# Side-chain swaps in a nanobody against holo-[acyl-carrier-protein] synthase

The target, holo-[acyl-carrier-protein] synthase: MKVIGIGIDVVEVDRIKSSVEEFSERFLNRVFTKSEQEYCHKQKMPELHLAARFAAKEAVAKAFGTGIGTELGWLDMEILRKESGEPEVQLRGDAKEYARQRRVKQIMVSLTHAKQYAAANAVILGT

The starting nanobody, numbered sequentially along its chain: DVQLVESGGGLVQPGGSLRLSCAASESIADVRFMAWYRQGPGEQRELVAVISDLLIAFYADSVKGRFTISRDNAKNMVYLLMSNLRPEDTAVYYCNRGGKNPWGQGTQVTVSS

Here is the predicted structure of the unmutated complex.
């Protein structure tokens, strides 16, 4: 198992909040799965958790070296929580095949947020 | 007040392409939303495309798949790439900060039928 890539991203929570206020469901459905939206909206301050997942998807895309785009779209990634509470990334659709072609075996992420910022990093492991 | 100068319009045949440019007189780096609107003869101004500072874009149904909005904050520029143009795309196109005054003079796009 080798490290294929690493990524980090930091986003201002107010940028996420502004997008939700302006575009509501259109923004949410463009970037987040329904499961992600449901989880985040159950939290006391949903915008923090949304921002952290936004940063996580950006970090994963950076770790692949592609950015968000054709190979790895916003909805091709889902940030879930394990029973332990640790975050987990699941790839969907064309992104799953792209990861297989890159010989990816594991994607690890860590997320955090403070009052004004959310951040995430990602490490991609494979053969 | 921020001034917005649109350019790149012209006469084009159906199926053709144009790239509109919008130059801002001040930094747009902190502007949450930049947008393109259009106004046909005798019509109200309508939203065509919007792009956030997170680079997430939204489009009117009538242009989705044919138009692409982008922004370059370092150059204070907003762009609209229009492809597969149709006669109904004929209008004056305006760049704006989410529908707020002031408005520029716009740039005329004419698609010949």
């Amino acid at each position: 198992m080798k490290v294929i890539g690493i990524g980090i991203d930091v986003v201002e929570v107010d940028r996420i909040k502004s997008s939700v206020e302006e575009f509501s469901e259109r923004f949410l459905n463009r970037v987040f799965t329904k499961s992600e939206q449901e989880y985040c909206h159950k939290q006391k301050m949903p915008e923090l958790h949304l921002a952290a997942r936004f940063a996580a998807k950006e970090a994963v895309a950076k770790a692949f070296g592609t950015g968000i785009g054709t190979e790895l779209g916003w909805l091709d990634m889902e940030i879930l929580r394990k029973e332990s509470g640790e975050p987990e990334v699941q790839l969907r659709g064309d992104a799953k095949e792209y990861a297989r072609q890159r010989r990816v075996k594991q994607i690890m992420v860590s997320l955090t947020h403070a009052k004004q910022y959310a951040a995430a990093n990602a490490v991609i492991l494979g053969t | 007040d921020v001034q917005l100068v649109e350019s790149g319009g012209g006469l084009v045949q159906p199926g053709g392409s144009l790239r509109l440019s919008c130059a801002a007189s001040e930094s747009i780096a902190d502007v949450r939303f930049m947008a393109w609107y259009r106004q046909g003869p005798g019509e109200q101004r309508e939203l065509v495309a919007v792009i956030s500072d997170l680079l997430i874009a939204f489009y009117a149904d009538s242009v989705k798949g044919r138009f692409t909005i982008s922004r370059d904050n370092a150059k204070n520029m907003v762009y609209l790439l229009m492809s597969n143009l149709r006669p109904e795309d004929t209008a004056v196109y305006y760049c704006n900060r989410g529908g707020k005054n002031p408005w520029g003079q716009g740039t005329q796009v004419t698609v010949s039928s």

All structures and binding outcomes here are computed, and none has been checked by experiment.

## 1. Arg32Lys and Leu54Phe

Swapping Arg32Lys in CDR1 and Leu54Phe in CDR2 lowers predicted affinity relative to the parent, the best design so far. In the parent, Arg32 hydrogen-bonds to target Ser18 and lies against the like-charged Arg15, while Leu54 nestles among target Arg15, Ile16, Phe27 and Phe54. The mutant has no reliable binding mode, and the two swaps cannot be judged separately here.

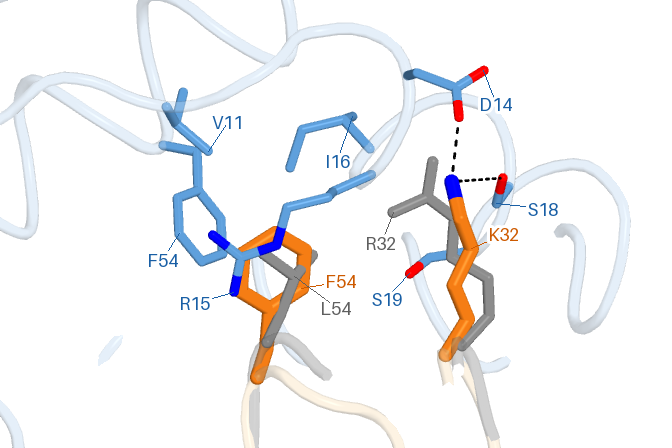
Arg32Lys and Leu54Phe near target Arg15, Ile16, Ser18 and Phe54, with old side chains gray, new ones orange and target residues blue. In every panel, a dashed line is a polar contact in that particular model; the text follows the consensus of the predictions, so the two can differ.

## 2. Phe33Ile

The CDR1 mutant Phe33Ile ranks better. Isoleucine touches target Glu22 and Phe23 just as phenylalanine did, and binder Phe58 now reaches target Arg30. The smaller side chain may let the nanobody settle a little differently. This mutant becomes the parent.

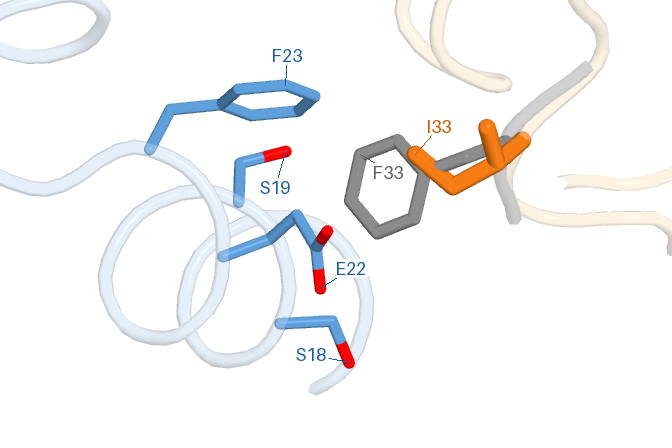
Phe33Ile beside target Glu22 and Phe23.

## 3. Phe58Tyr

Phe58Tyr, in CDR2, is expected to reduce affinity sharply. The parent's ring lies against Phe23, Arg26, Phe27 and Arg30 of the target, but the mutant cannot be placed with confidence. The added hydroxyl may lack room or a polar partner.

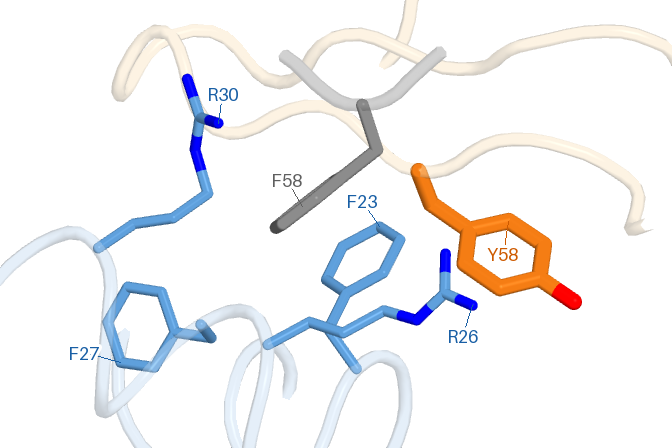
Phe58Tyr with target Phe23, Arg26, Phe27 and Arg30.

## 4. Leu54Phe

On its own, Leu54Phe ranks worse. Leucine's fit against target Arg15, Ile16, Phe27 and Phe54 gives way to an uncertain complex. Both side chains are hydrophobic, so the size and rigidity of the ring are the likely obstacles.

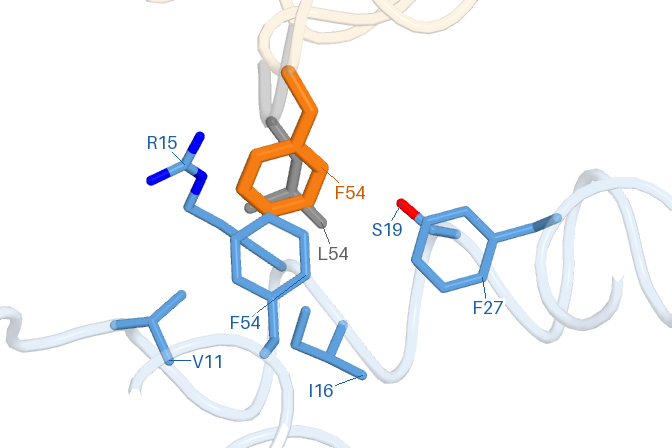
Leu54Phe among target Arg15, Ile16, Phe27 and Phe54.

## 5. Arg32Trp

With Arg32Trp the nanobody is far less likely to bind, by the model. The parent's arginine rests on target Ser18 and hydrogen-bonds to it, whereas the mutant finds no dependable position. A bulky indole may be a poor substitute for a flexible, charged chain.

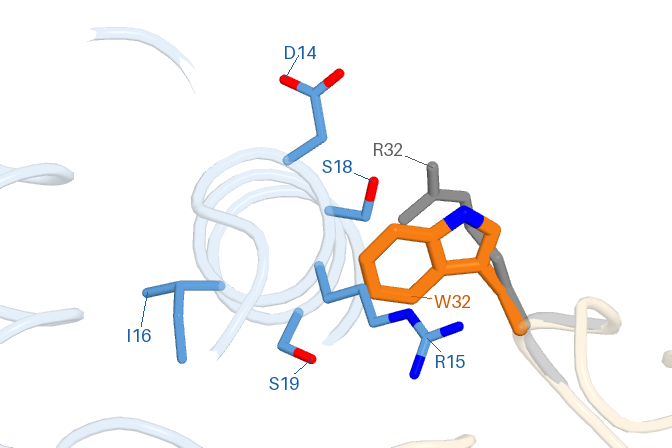
Arg32Trp, overlaid on the parent's pose, near target Arg15 and Ser18.

## 6. Tyr59Gln

Predicted affinity is about the same after the CDR2 swap Tyr59Gln. Either side chain only grazes target Arg26, which suggests a position at the margin of the interface. The parent keeps its tyrosine.

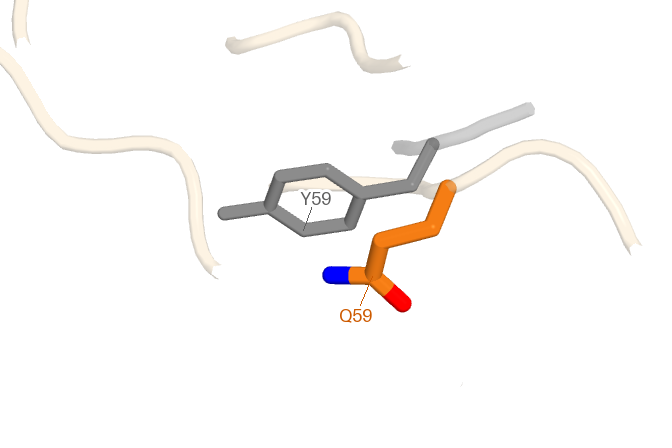
Tyr59Gln, with no target residue near enough to be drawn.

## 7. Arg32Asn

Arg32Asn ranks far worse. Asparagine can form hydrogen bonds, yet no trustworthy complex replaces the one in which arginine meets target Ser18. Polarity alone seems insufficient, and length or charge may matter.

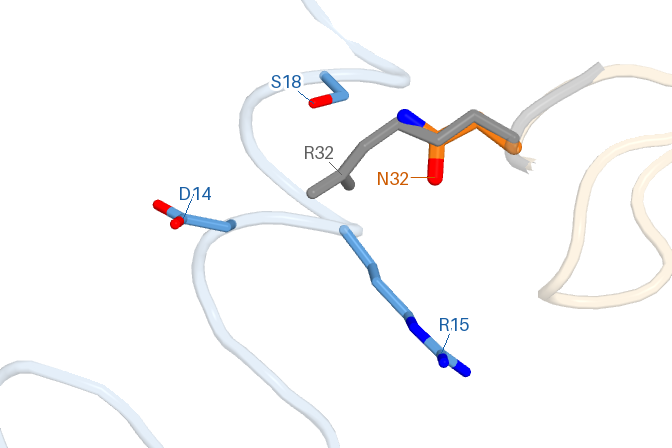
Arg32Asn, overlaid on the parent's pose, near target Asp14, Arg15 and Ser18.

## 8. Val50Ile and Ala57Glu

The CDR2 pair Val50Ile and Ala57Glu gives much lower predicted affinity. In the parent, Val50 touches target Phe23 and the backbone of Ala57 hydrogen-bonds to target Arg30. The mutant's placement is unresolved. Extra bulk at 50, a new charge at 57, or both could be responsible.

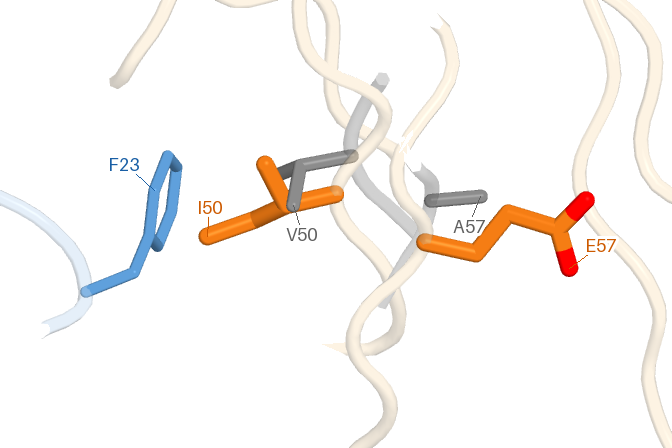
Val50Ile and Ala57Glu, shown with target Phe23.

## 9. Leu54Asp

A large drop in affinity is expected from Leu54Asp, and the model offers no convincing complex. Although target Arg15 is nearby, leucine's other partners are the nonpolar Ile16, Phe27 and Phe54. Burying a carboxylate among them probably costs more than a salt bridge could repay.

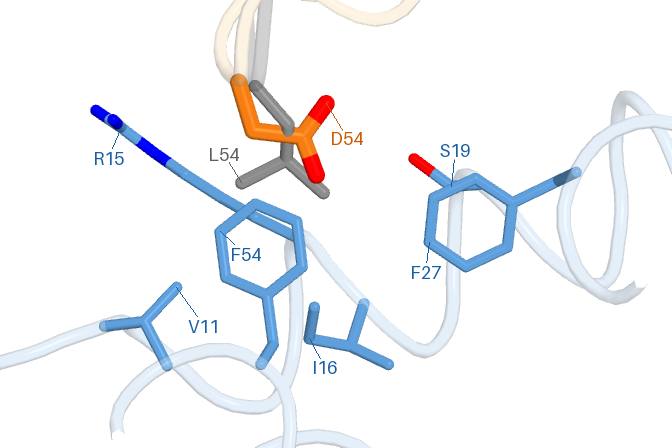
Leu54Asp, overlaid on the parent's pose, among target Arg15, Ile16, Phe27 and Phe54.

## 10. Asp30Gly and Phe58Asn

Combining Asp30Gly in CDR1 with Phe58Asn makes binding far less likely, by the model. One swap removes a salt bridge to target Arg15, and the other removes the ring that covers target Phe23, Arg26, Phe27 and Arg30. Either loss could explain why the mutant has no settled orientation.

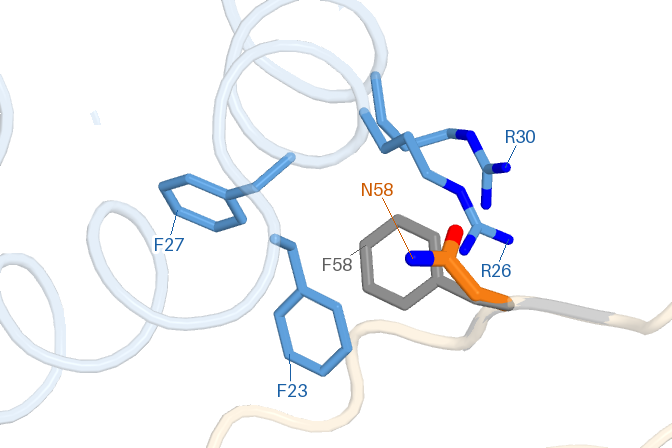
Phe58Asn, overlaid on the parent's pose, with target Phe23, Arg26, Phe27 and Arg30.

## 11. Leu54Gly and Ile56Leu

The mutant carrying Leu54Gly and Ile56Leu, both in CDR2, ranks worse. It also docks differently. Gly54 makes no lasting contact, and residue 56 leaves target Phe27, Val31 and Trp74 for Ile6, Gly7 and Ile8. Altering both hydrophobic anchors may release the loop from its site, though their separate effects are unclear.

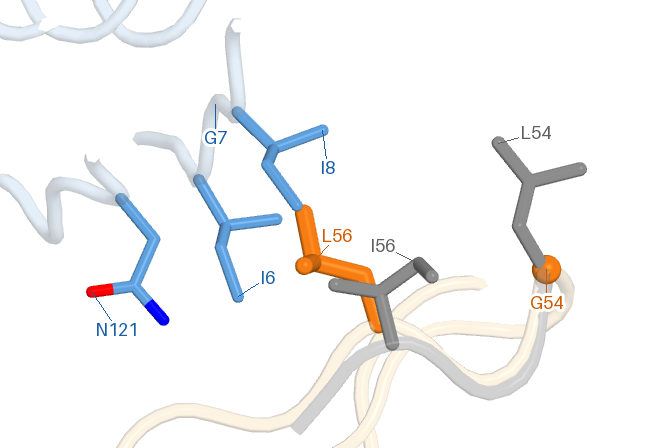
Leu54Gly and Ile56Leu, with the parent overlaid on the mutant's pose, near target Ile6, Gly7 and Ile8.

## 12. Ile56Thr

Predicted affinity falls steeply with Ile56Thr, and the binding geometry becomes uncertain. Threonine keeps isoleucine's branch at the beta carbon but is shorter and polar. It probably fills the nonpolar patch of target Phe27, Val31 and Trp74 poorly.

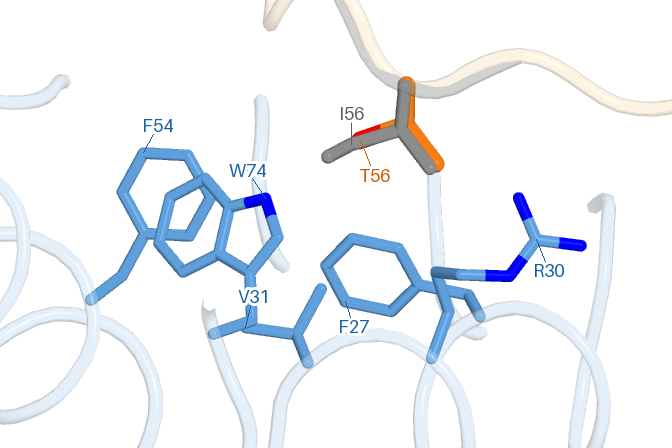
Ile56Thr, overlaid on the parent's pose, near target Phe27, Val31 and Trp74.

## 13. Ile56Leu

Ile56Leu alone ranks far worse. Leucine matches isoleucine in size and hydrophobicity, yet the fit against target Phe27, Val31 and Trp74 is not reliably recovered. The patch appears sensitive to where the side chain branches.

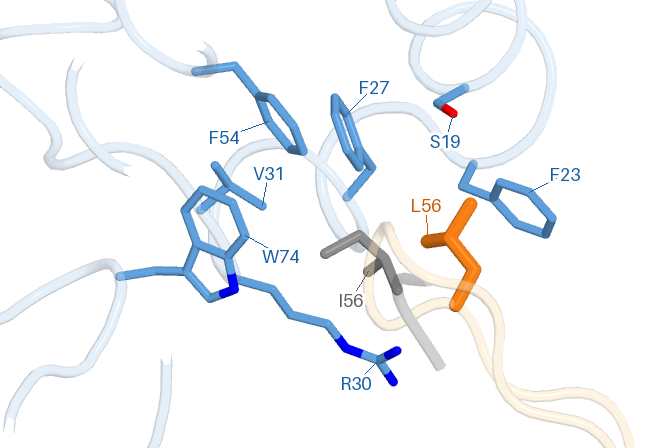
Ile56Leu near target Phe27, Val31 and Trp74.

## 14. Ile33Phe and Gly98Tyr

Ile33Phe together with the CDR3 swap Gly98Tyr is expected to enhance affinity greatly. Where glycine had no stable contact, Tyr98 lies against target Glu22 and hydrogen-bonds to it. The restored Phe33 touches target Ser18 as well as Glu22 and Phe23, while binder Arg32 stops packing against Ser18.

This mutant becomes the parent. It differs from the starting nanobody only by Tyr98 and outranks a design that had already surpassed the start, so the tyrosine evidently helps. Whether Phe33 or Ile33 is its better companion remains untested.

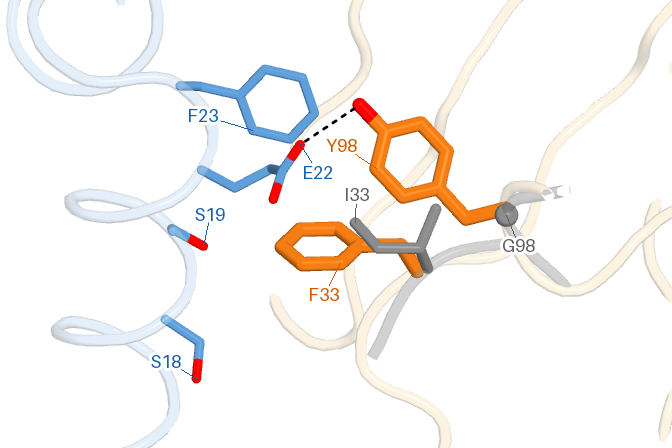
Ile33Phe and Gly98Tyr beside target Ser18, Glu22 and Phe23.

## 15. Ser52Thr

Ser52Thr, in CDR2, raises predicted affinity. Serine only brushed target Ser19, whereas threonine sits against target Phe23, which binder Tyr98 now touches too. The added methyl group plausibly tightens the packing around that ring. The swap is carried into the new parent.

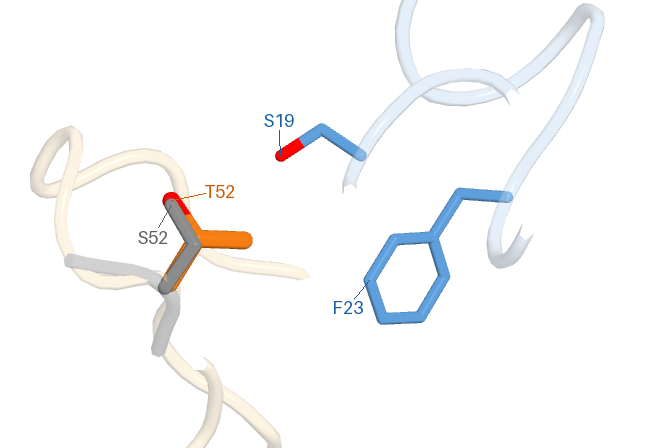
Ser52Thr near target Ser19 and Phe23.

## 16. Thr52Ile

The Thr52Ile mutant is much less likely to bind, by the model. The nanobody takes a different orientation, with residue 52 against target Phe27 instead of Phe23. The site seems to accept threonine's extra methyl but not a longer, wholly nonpolar side chain.

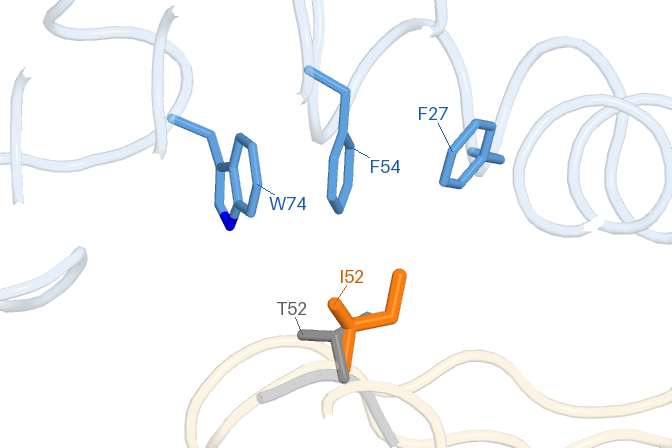
Thr52Ile, with the parent overlaid on the mutant's pose, near target Phe27, Phe54 and Trp74.

## 17. Tyr98Asn

Tyr98Asn ranks far worse. Asparagine keeps a hydrogen bond to target Glu22 but loses the packing against Glu22 and Phe23. Much of tyrosine's value therefore seems to lie in its ring.

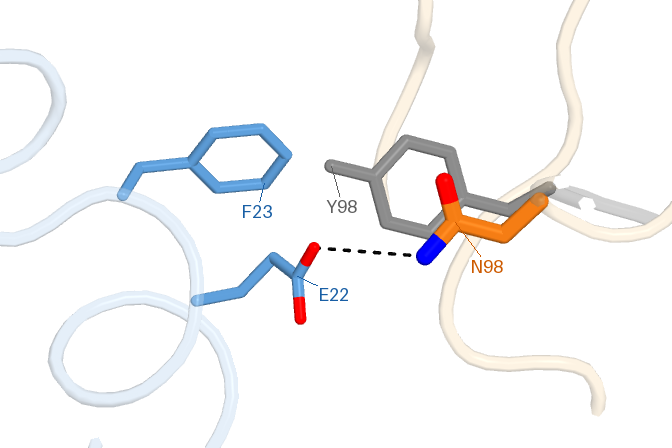
Tyr98Asn beside target Glu22 and Phe23.

## 18. Arg32Leu

Arg32Leu is expected to reduce affinity greatly, and it leaves the complex ill defined. In this parent, Arg32 is notable only for lying close to the like-charged target Arg15, so removing its charge might seem helpful. The contacts do not explain the result.

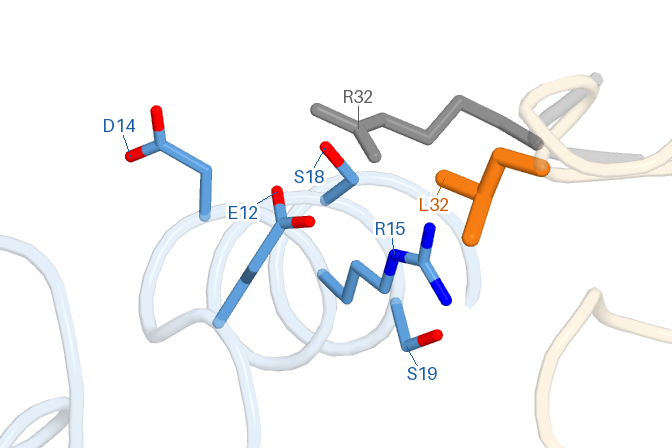
Arg32Leu, overlaid on the parent's pose, near target Asp14, Arg15 and Ser18.

## 19. Ile56Leu

In the parent that now carries Thr52 and Tyr98, Ile56Leu gives lower predicted affinity. This time leucine stays against target Phe27, Val31 and Trp74. The backbone of binder Tyr59 gains a hydrogen bond to target Arg26, but binder Tyr98 loses touch with target Phe23. The altered branching may nudge the whole nanobody, and the parent keeps isoleucine.

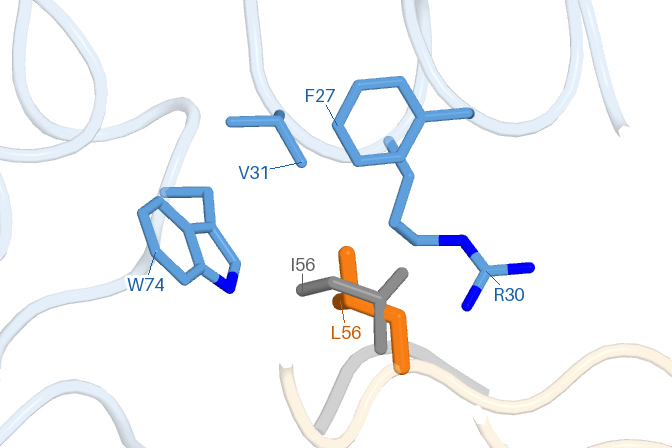
Ile56Leu with target Phe27, Arg30, Val31 and Trp74.

## The final design and what the target favors

The best design overall is mutant 15, which differs from the start by Ser52Thr and Gly98Tyr. It ranks far better than the starting nanobody, and its interface is predicted with confidence.

Its sequence: DVQLVESGGGLVQPGGSLRLSCAASESIADVRFMAWYRQGPGEQRELVAVITDLLIAFYADSVKGRFTISRDNAKNMVYLLMSNLRPEDTAVYYCNRYGKNPWGQGTQVTVSS

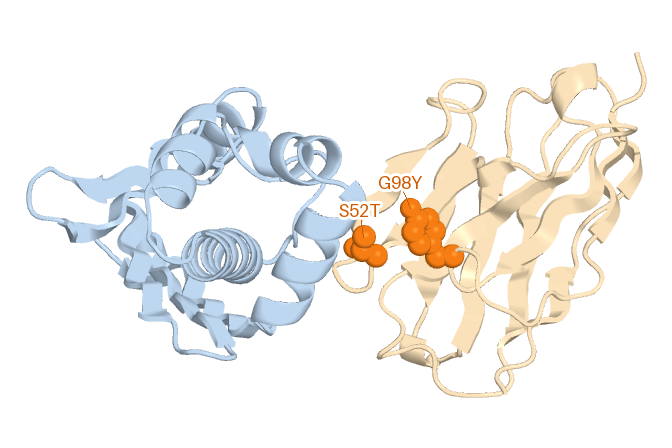
The final complex, with the target pale blue, the nanobody pale orange and side chains that differ from the start as orange spheres.

The predictions favor closely fitted hydrophobic side chains from CDR2 on the target's helical surface. Binder Leu54 suits target Ile16, Phe27 and Phe54, binder Ile56 suits target Phe27, Val31 and Trp74, and binder Phe58 covers target Phe23, Arg26 and Phe27. Target Phe23 also gathers the nanobody's Phe33, Val50, Thr52 and Tyr98. Position 52 does best with a small branched residue, and 98 with a ring that both packs and hydrogen-bonds to target Glu22. Position 33 accepts phenylalanine or isoleucine, and 59 tolerates glutamine.

Around this core, binder Asp30 and Asp53 form salt bridges with target Arg15, and the backbone of binder Ala57 hydrogen-bonds to target Arg30, although no single swap tests these links. Arginine is favored at binder position 32 over tryptophan, asparagine and leucine, despite the like charge nearby.

The predictions argue against a ring or a negative charge at binder position 54, a polar or differently branched residue at 56, a hydroxyl on the ring at 58, a larger hydrophobe at 52 and a small amide at 98. On this surface, even conservative swaps can be expected to cost affinity.